Antibody Fv mutants against a bacteriophage protein

The target is a bacteriophage protein from bacteria: MRTTKATHAVERLKARSGNPQYAAVAMPGGLFYLVDRSGGTAEKRCEPLPLDEFVKFVDEFGPKKPRKVSKLDLAFEAQINKRKG

The starting Fv, with its heavy chain (HC) and light chain (LC) each numbered sequentially: VH: QVQLVQSGAEVKKPGASVKVSCKASGYTFTDYSMHWVRQAPGQGLEWMGRIMTLIGFVKYAPRLQDRVTMTRDTSTSTVYMELSSLRSEDTAVYYCARYSFFRGMDYWGQGTTVTVSS VL: DVVMTQSPLSLPVTLGQPASISCKSSQSVVFDPDDTFLHWFQQRPGQSPRRLIYKVSDRSSGVPDRFSGSGSGTDFTLKISRVEAEDVGVYYCMQGRNLPHTFGQGTRLEIK

All structures and binding changes here are computational predictions, not measurements.

Mutant 1. Q: HC Arg103, in CDR-H3, only grazes target Glu43. What does HC Arg103Ser do? A: The predicted effect is neutral, so the starting design remains the current lead. Serine makes no lasting contact, and HC Phe102 stops touching target Lys44. The arginine probably contributes little in this pose.

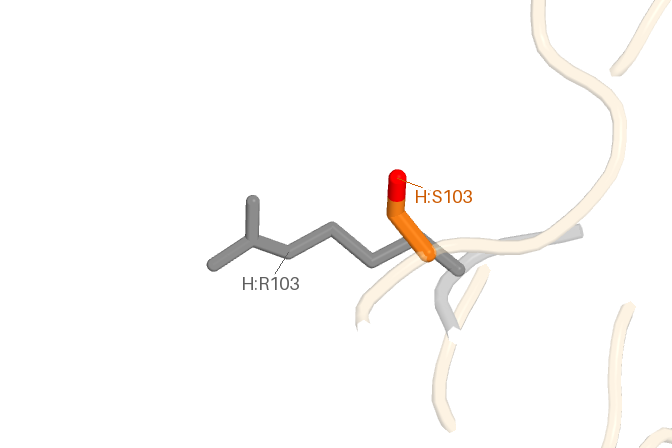
HC Arg103Ser, with the old binder overlaid on the new pose, the old side chain gray and the new one orange; target residues, blue in close-ups, are too distant to appear. These views use one predicted model apiece and draw its polar contacts as dashes; a bond that most other predictions lack is treated as absent in the text.

Mutant 2. Q: HC Leu54, in CDR-H2, rests against target Phe57, Glu60 and Phe61. How does HC Leu54Phe fare? A: It is predicted to destabilize the complex and is dropped. Phenylalanine touches the same residues, and LC Phe37 gains contact with target Lys44, so the contacts alone do not explain the loss. Leucine may fit this aromatic patch better than a larger, rigid ring.

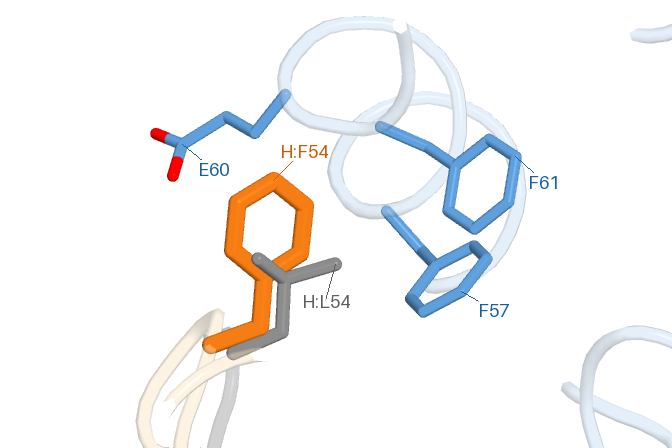
HC Leu54Phe beside target Phe57, Glu60 and Phe61.

Mutant 3. Q: HC Phe102, in CDR-H3, lies along target Lys44, Cys46 and Glu47. What follows from HC Phe102Asp? A: Predicted stability is about the same, and the current lead stands. Aspartate keeps only target Lys44 as a partner, touching it and hydrogen bonding to its backbone. The aromatic ring appears dispensable here.

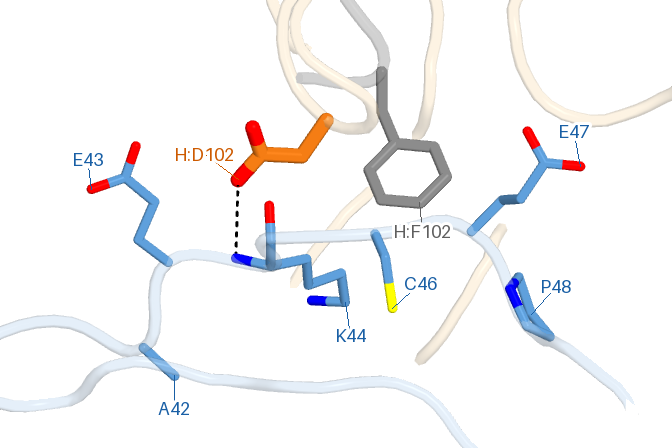
HC Phe102Asp with target Ala42, Glu43, Lys44, Cys46, Glu47 and Pro48.

Mutant 4. Q: HC Ile55, in CDR-H2, sits against Lys56, Phe57 and Glu60 on a target helix. What is the effect of HC Ile55Asp? A: The predicted effect is strongly negative, and isoleucine stays. No reliable pose emerges, so new contacts cannot be assigned. A likely cause is the cost of stripping water from a carboxylate next to target Phe57 and the similarly charged Glu60.

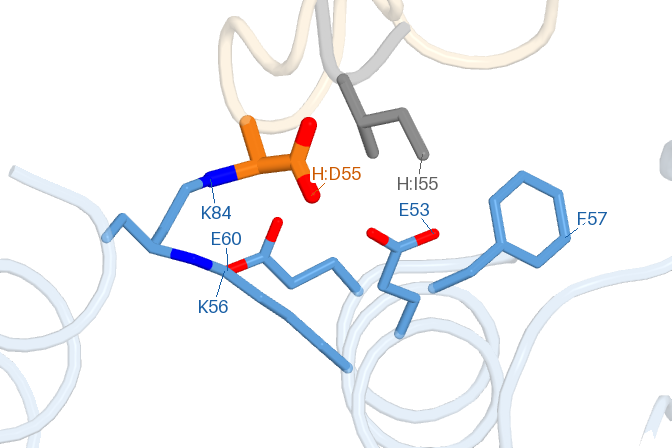
HC Ile55Asp with target Glu53, Lys56, Phe57, Glu60 and Lys84.

Mutant 5. Q: HC Arg50, in CDR-H2, forms a salt bridge with target Glu47. What happens when HC Arg50Glu reverses its charge? A: Little changes in predicted stability, and the mutation is not kept. Glutamate now lies near the like charge of target Glu47, and the pose shifts. HC Ile55 gains a backbone hydrogen bond to target Lys56, while HC Phe57 trades target Lys56 for Leu49. These adjustments may offset the lost salt bridge.

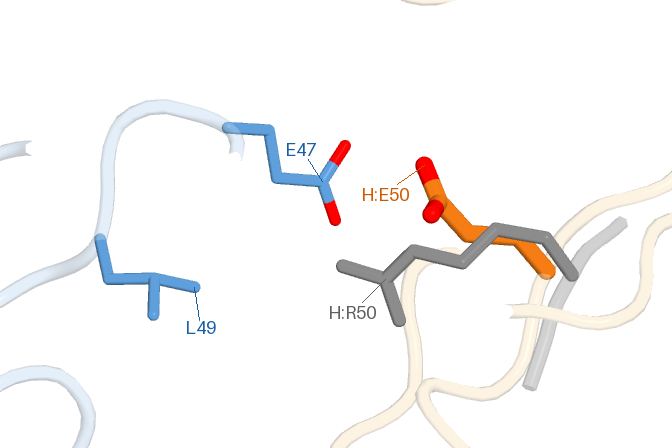
HC Arg50Glu near target Glu47 and Leu49.

Mutant 6. Q: LC Val29, in CDR-L1, has no persistent contact with the target. Does LC Val29Leu matter? A: Its predicted effect is negligible, leaving the current lead in place. Leucine also stays clear of the target, so its extra carbon probably has nothing to add to the interface.

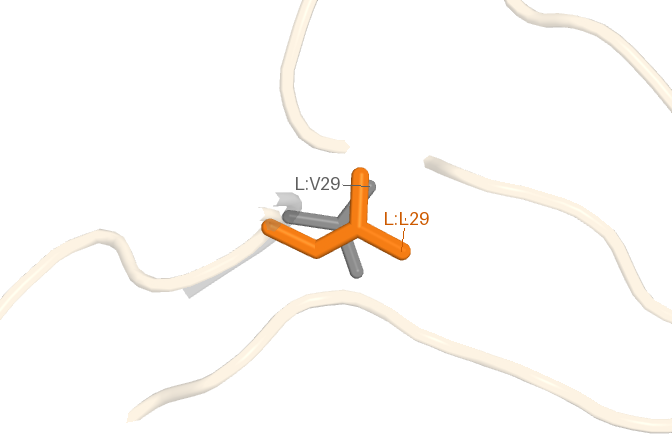
LC Val29Leu, with no target residue near enough to show.

Mutant 7. Q: LC Asp35, in CDR-L1, makes a salt bridge to target Lys44. How does LC Asp35Phe compare? A: The predicted effect is negative, so aspartate is retained. Phenylalanine leans against target Lys44 without pairing with its charge, and the binder shifts. The trouble may lie in accommodating a bulky ring, on top of any cost from losing the charge pair.

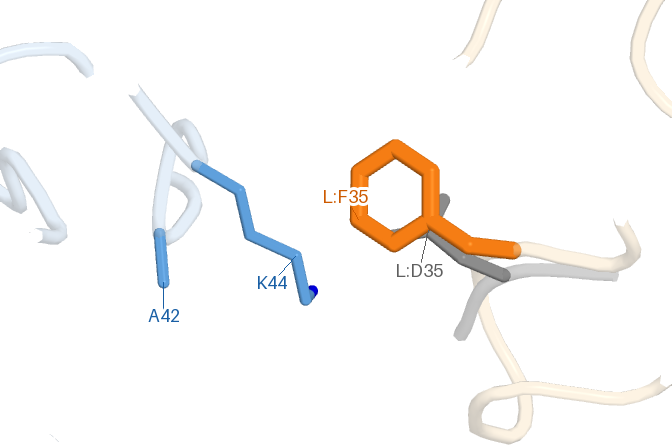
LC Asp35Phe beside target Ala42 and Lys44.

Mutant 8. Q: HC Ile55Ala shortens the side chain that meets target Lys56, Phe57 and Glu60. What results? A: This mutant is predicted to destabilize the complex and is set aside. Alanine loses target Phe57 and only brushes Lys56 and Glu60, and the pose moves. A methyl group seems too small to cover this face of the helix.

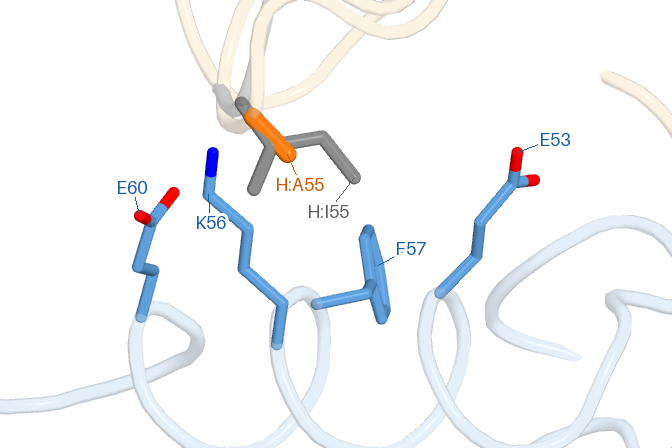
HC Ile55Ala with target Glu53, Lys56, Phe57 and Glu60.

Mutant 9. Q: HC Phe57, in CDR-H2, contacts target Glu53 and Lys56. What does HC Phe57Val do? A: It is predicted to stabilize the complex, and this mutant becomes the current lead. Valine touches only target Glu53, while HC Ile55 gains a backbone hydrogen bond to target Lys56. Removing a large ring from beside these charged residues may let the loop settle better against the helix.

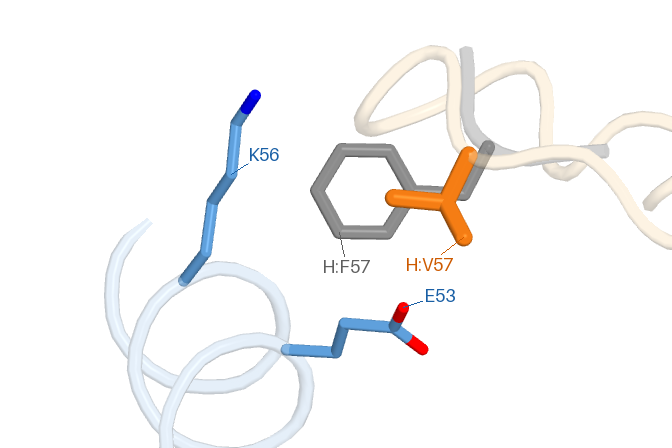
HC Phe57Val next to target Glu53 and Lys56.

Mutant 10. Q: HC Ile55 now has that hydrogen bond as well as its contacts with target Lys56, Phe57 and Glu60, and LC Asp35 pairs with target Lys44. What comes of combining HC Ile55Phe with LC Asp35Tyr? A: Together they are predicted to destabilize the complex greatly, and neither is kept. The pose is too uncertain to read contacts from. The rings may crowd both sites, but the loss cannot be assigned to either mutation alone.

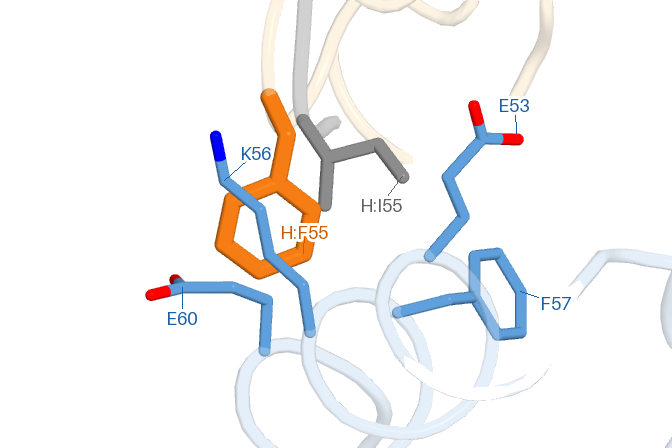
HC Ile55Phe, overlaid on the earlier design's pose, with target Glu53, Lys56, Phe57 and Glu60.

Mutant 11. Q: In the current lead, HC Phe101 of CDR-H3 lies against target Lys44, Cys46, Glu47 and Pro48. How does HC Phe101His fare? A: The predicted effect is neutral, and phenylalanine stays. In a shifted pose, histidine touches target Lys44, Arg45 and Cys46, hydrogen bonding to the backbone of the first two. Target Glu47 gains hydrogen bonds from HC Ser33 and His35 and contact with HC Tyr99. However, HC Ile55 loses its backbone hydrogen bond, HC Phe102 leaves target Glu43, and LC Phe31 leaves target Lys44. Gains and losses plausibly cancel.

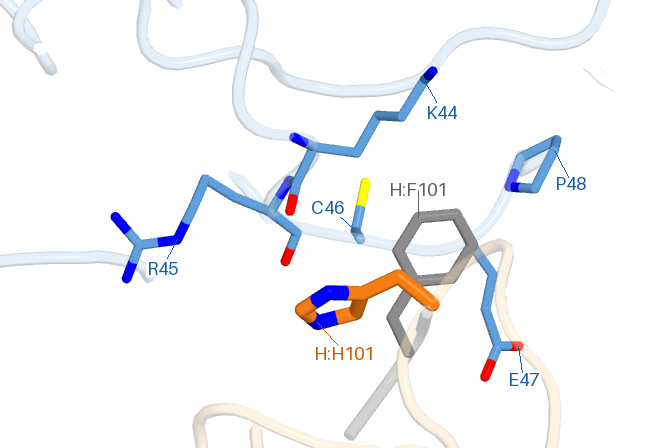
HC Phe101His with target Lys44, Arg45, Cys46, Glu47 and Pro48.

Mutant 12. Q: HC Met52, in CDR-H2, touches target Leu49 and Phe57. What is the effect of HC Met52Ile? A: The predicted effect is positive, and the mutation joins HC Phe57Val in the current lead. Isoleucine keeps both hydrophobic partners and also reaches target Glu47. Its branched, less flexible side chain may fill the space with less loss of freedom than methionine.

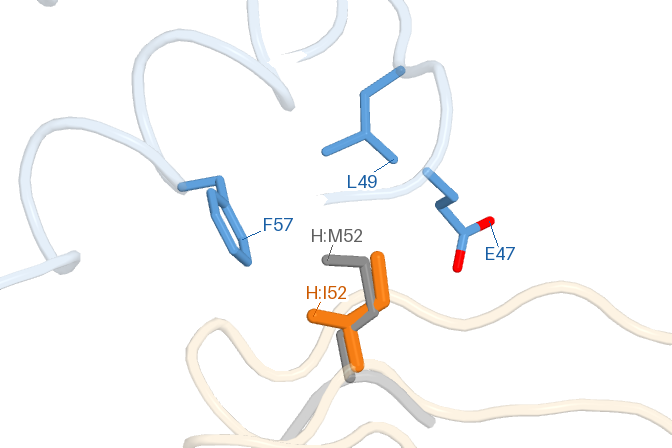
HC Met52Ile among target Glu47, Leu49 and Phe57.

Mutant 13. Q: HC Ile55 still meets target Lys56, Phe57 and Glu60, while HC Phe102 now touches only target Lys44. What do HC Ile55Thr and HC Phe102Asp do together? A: Predicted stability hardly moves, so the current lead is unchanged. Threonine keeps the same helix partners but loses the backbone hydrogen bond, and aspartate has no lasting contact. HC Val57 gains target Lys56, while HC Ile52 loses target Glu47. Threonine branches like isoleucine and may preserve enough of its shape, although it is not tested alone.

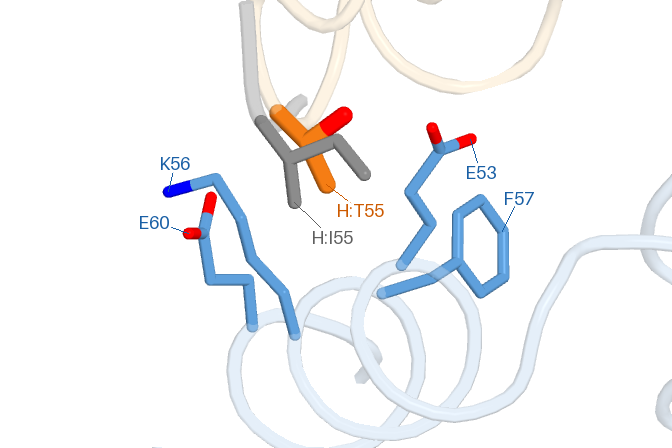
HC Ile55Thr with target Glu53, Lys56, Phe57 and Glu60.

Mutant 14. Q: HC Ile52 contacts target Glu47, Leu49 and Phe57, and LC Asp35 bridges to target Lys44. How does HC Ile52Val with LC Asp35Leu compare? A: The pair is predicted to be roughly neutral and is not carried forward. Valine retains only target Phe57, and leucine rests against target Lys44. HC Ser33 gains a hydrogen bond to target Glu47, and HC Phe102 reaches target Tyr33 and Pro48. Meanwhile HC Ile55 loses its backbone hydrogen bond, and LC Phe31 leaves target Tyr33 and Lys44. The new contacts may compensate, suggesting that this salt bridge is replaceable in some settings.

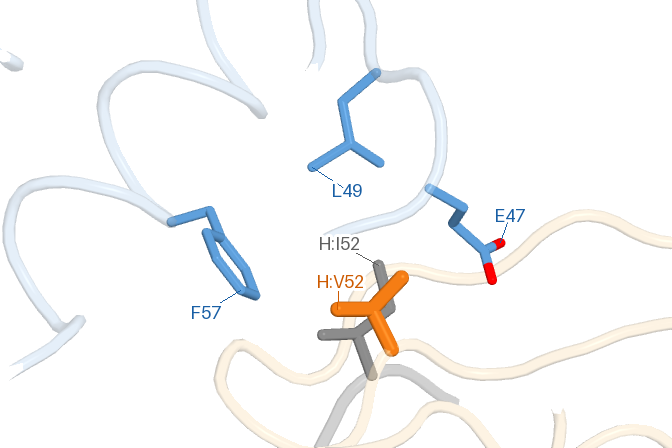
HC Ile52Val with target Glu47, Leu49 and Phe57.

Mutant 15. Q: HC Phe102 touches target Lys44, while LC Phe37, in CDR-L1, has no steady partner on the target. What follows from HC Phe102Pro with LC Phe37Leu? A: The pair is predicted to stabilize the complex, and both enter the current lead. Proline only skims target Lys44 and leucine makes no lasting contact, but HC Arg103 gains a salt bridge to target Glu43. A stiffer CDR-H3, or the room left by removing the rings, may position that arginine. Neither mutation can be credited separately.

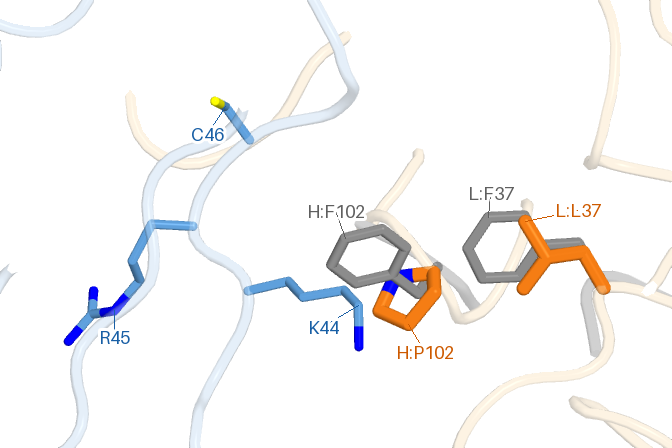
HC Phe102Pro and LC Phe37Leu with target Lys44, Arg45 and Cys46.

The best design overall is mutant 15, carrying HC Met52Ile, HC Phe57Val, HC Phe102Pro and LC Phe37Leu. It is predicted to form a far more stable complex than the starting Fv, and its interface is modelled with confidence.

Its sequence is: VH: QVQLVQSGAEVKKPGASVKVSCKASGYTFTDYSMHWVRQAPGQGLEWMGRIITLIGVVKYAPRLQDRVTMTRDTSTSTVYMELSSLRSEDTAVYYCARYSFPRGMDYWGQGTTVTVSS VL: DVVMTQSPLSLPVTLGQPASISCKSSQSVVFDPDDTLLHWFQQRPGQSPRRLIYKVSDRSSGVPDRFSGSGSGTDFTLKISRVEAEDVGVYYCMQGRNLPHTFGQGTRLEIK

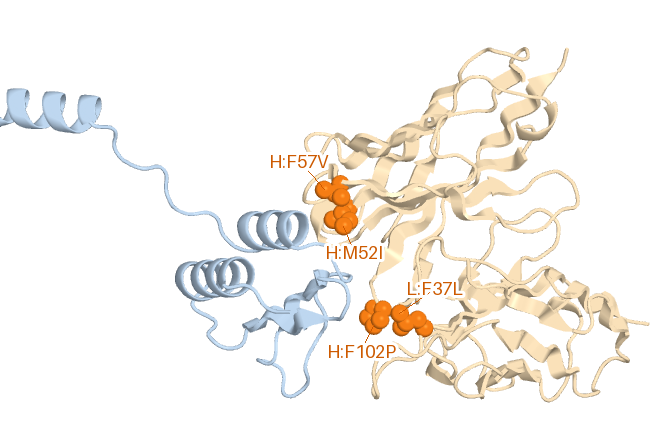
The whole final complex, with the target pale blue, the binder pale orange and side chains that differ from the start as orange spheres.

Around the target helix, the predictions favor medium-sized aliphatic side chains in CDR-H2. HC Ile52, Leu54 and Ile55 surround target Phe57, HC Ile55 adds a backbone hydrogen bond to target Lys56, and HC Val57 meets target Glu53. Along the neighboring target loop, the favored design combines rings with complementary charges. HC Phe101 and LC Phe31 both cover target Lys44 and Pro48, with LC Phe31 extending to target Met27 and Tyr33. LC Asp32 and Asp35 pair with target Lys44, HC Arg103 with target Glu43, and HC Arg50 with target Glu47, although that last pair appears dispensable. HC position 102 needs no ring, and proline there is favored together with LC Leu37.

The predictions argue against phenylalanine at HC positions 54 and 57 or LC position 35, against aspartate or alanine at HC position 55, and against combining aromatic rings at HC position 55 and LC position 35.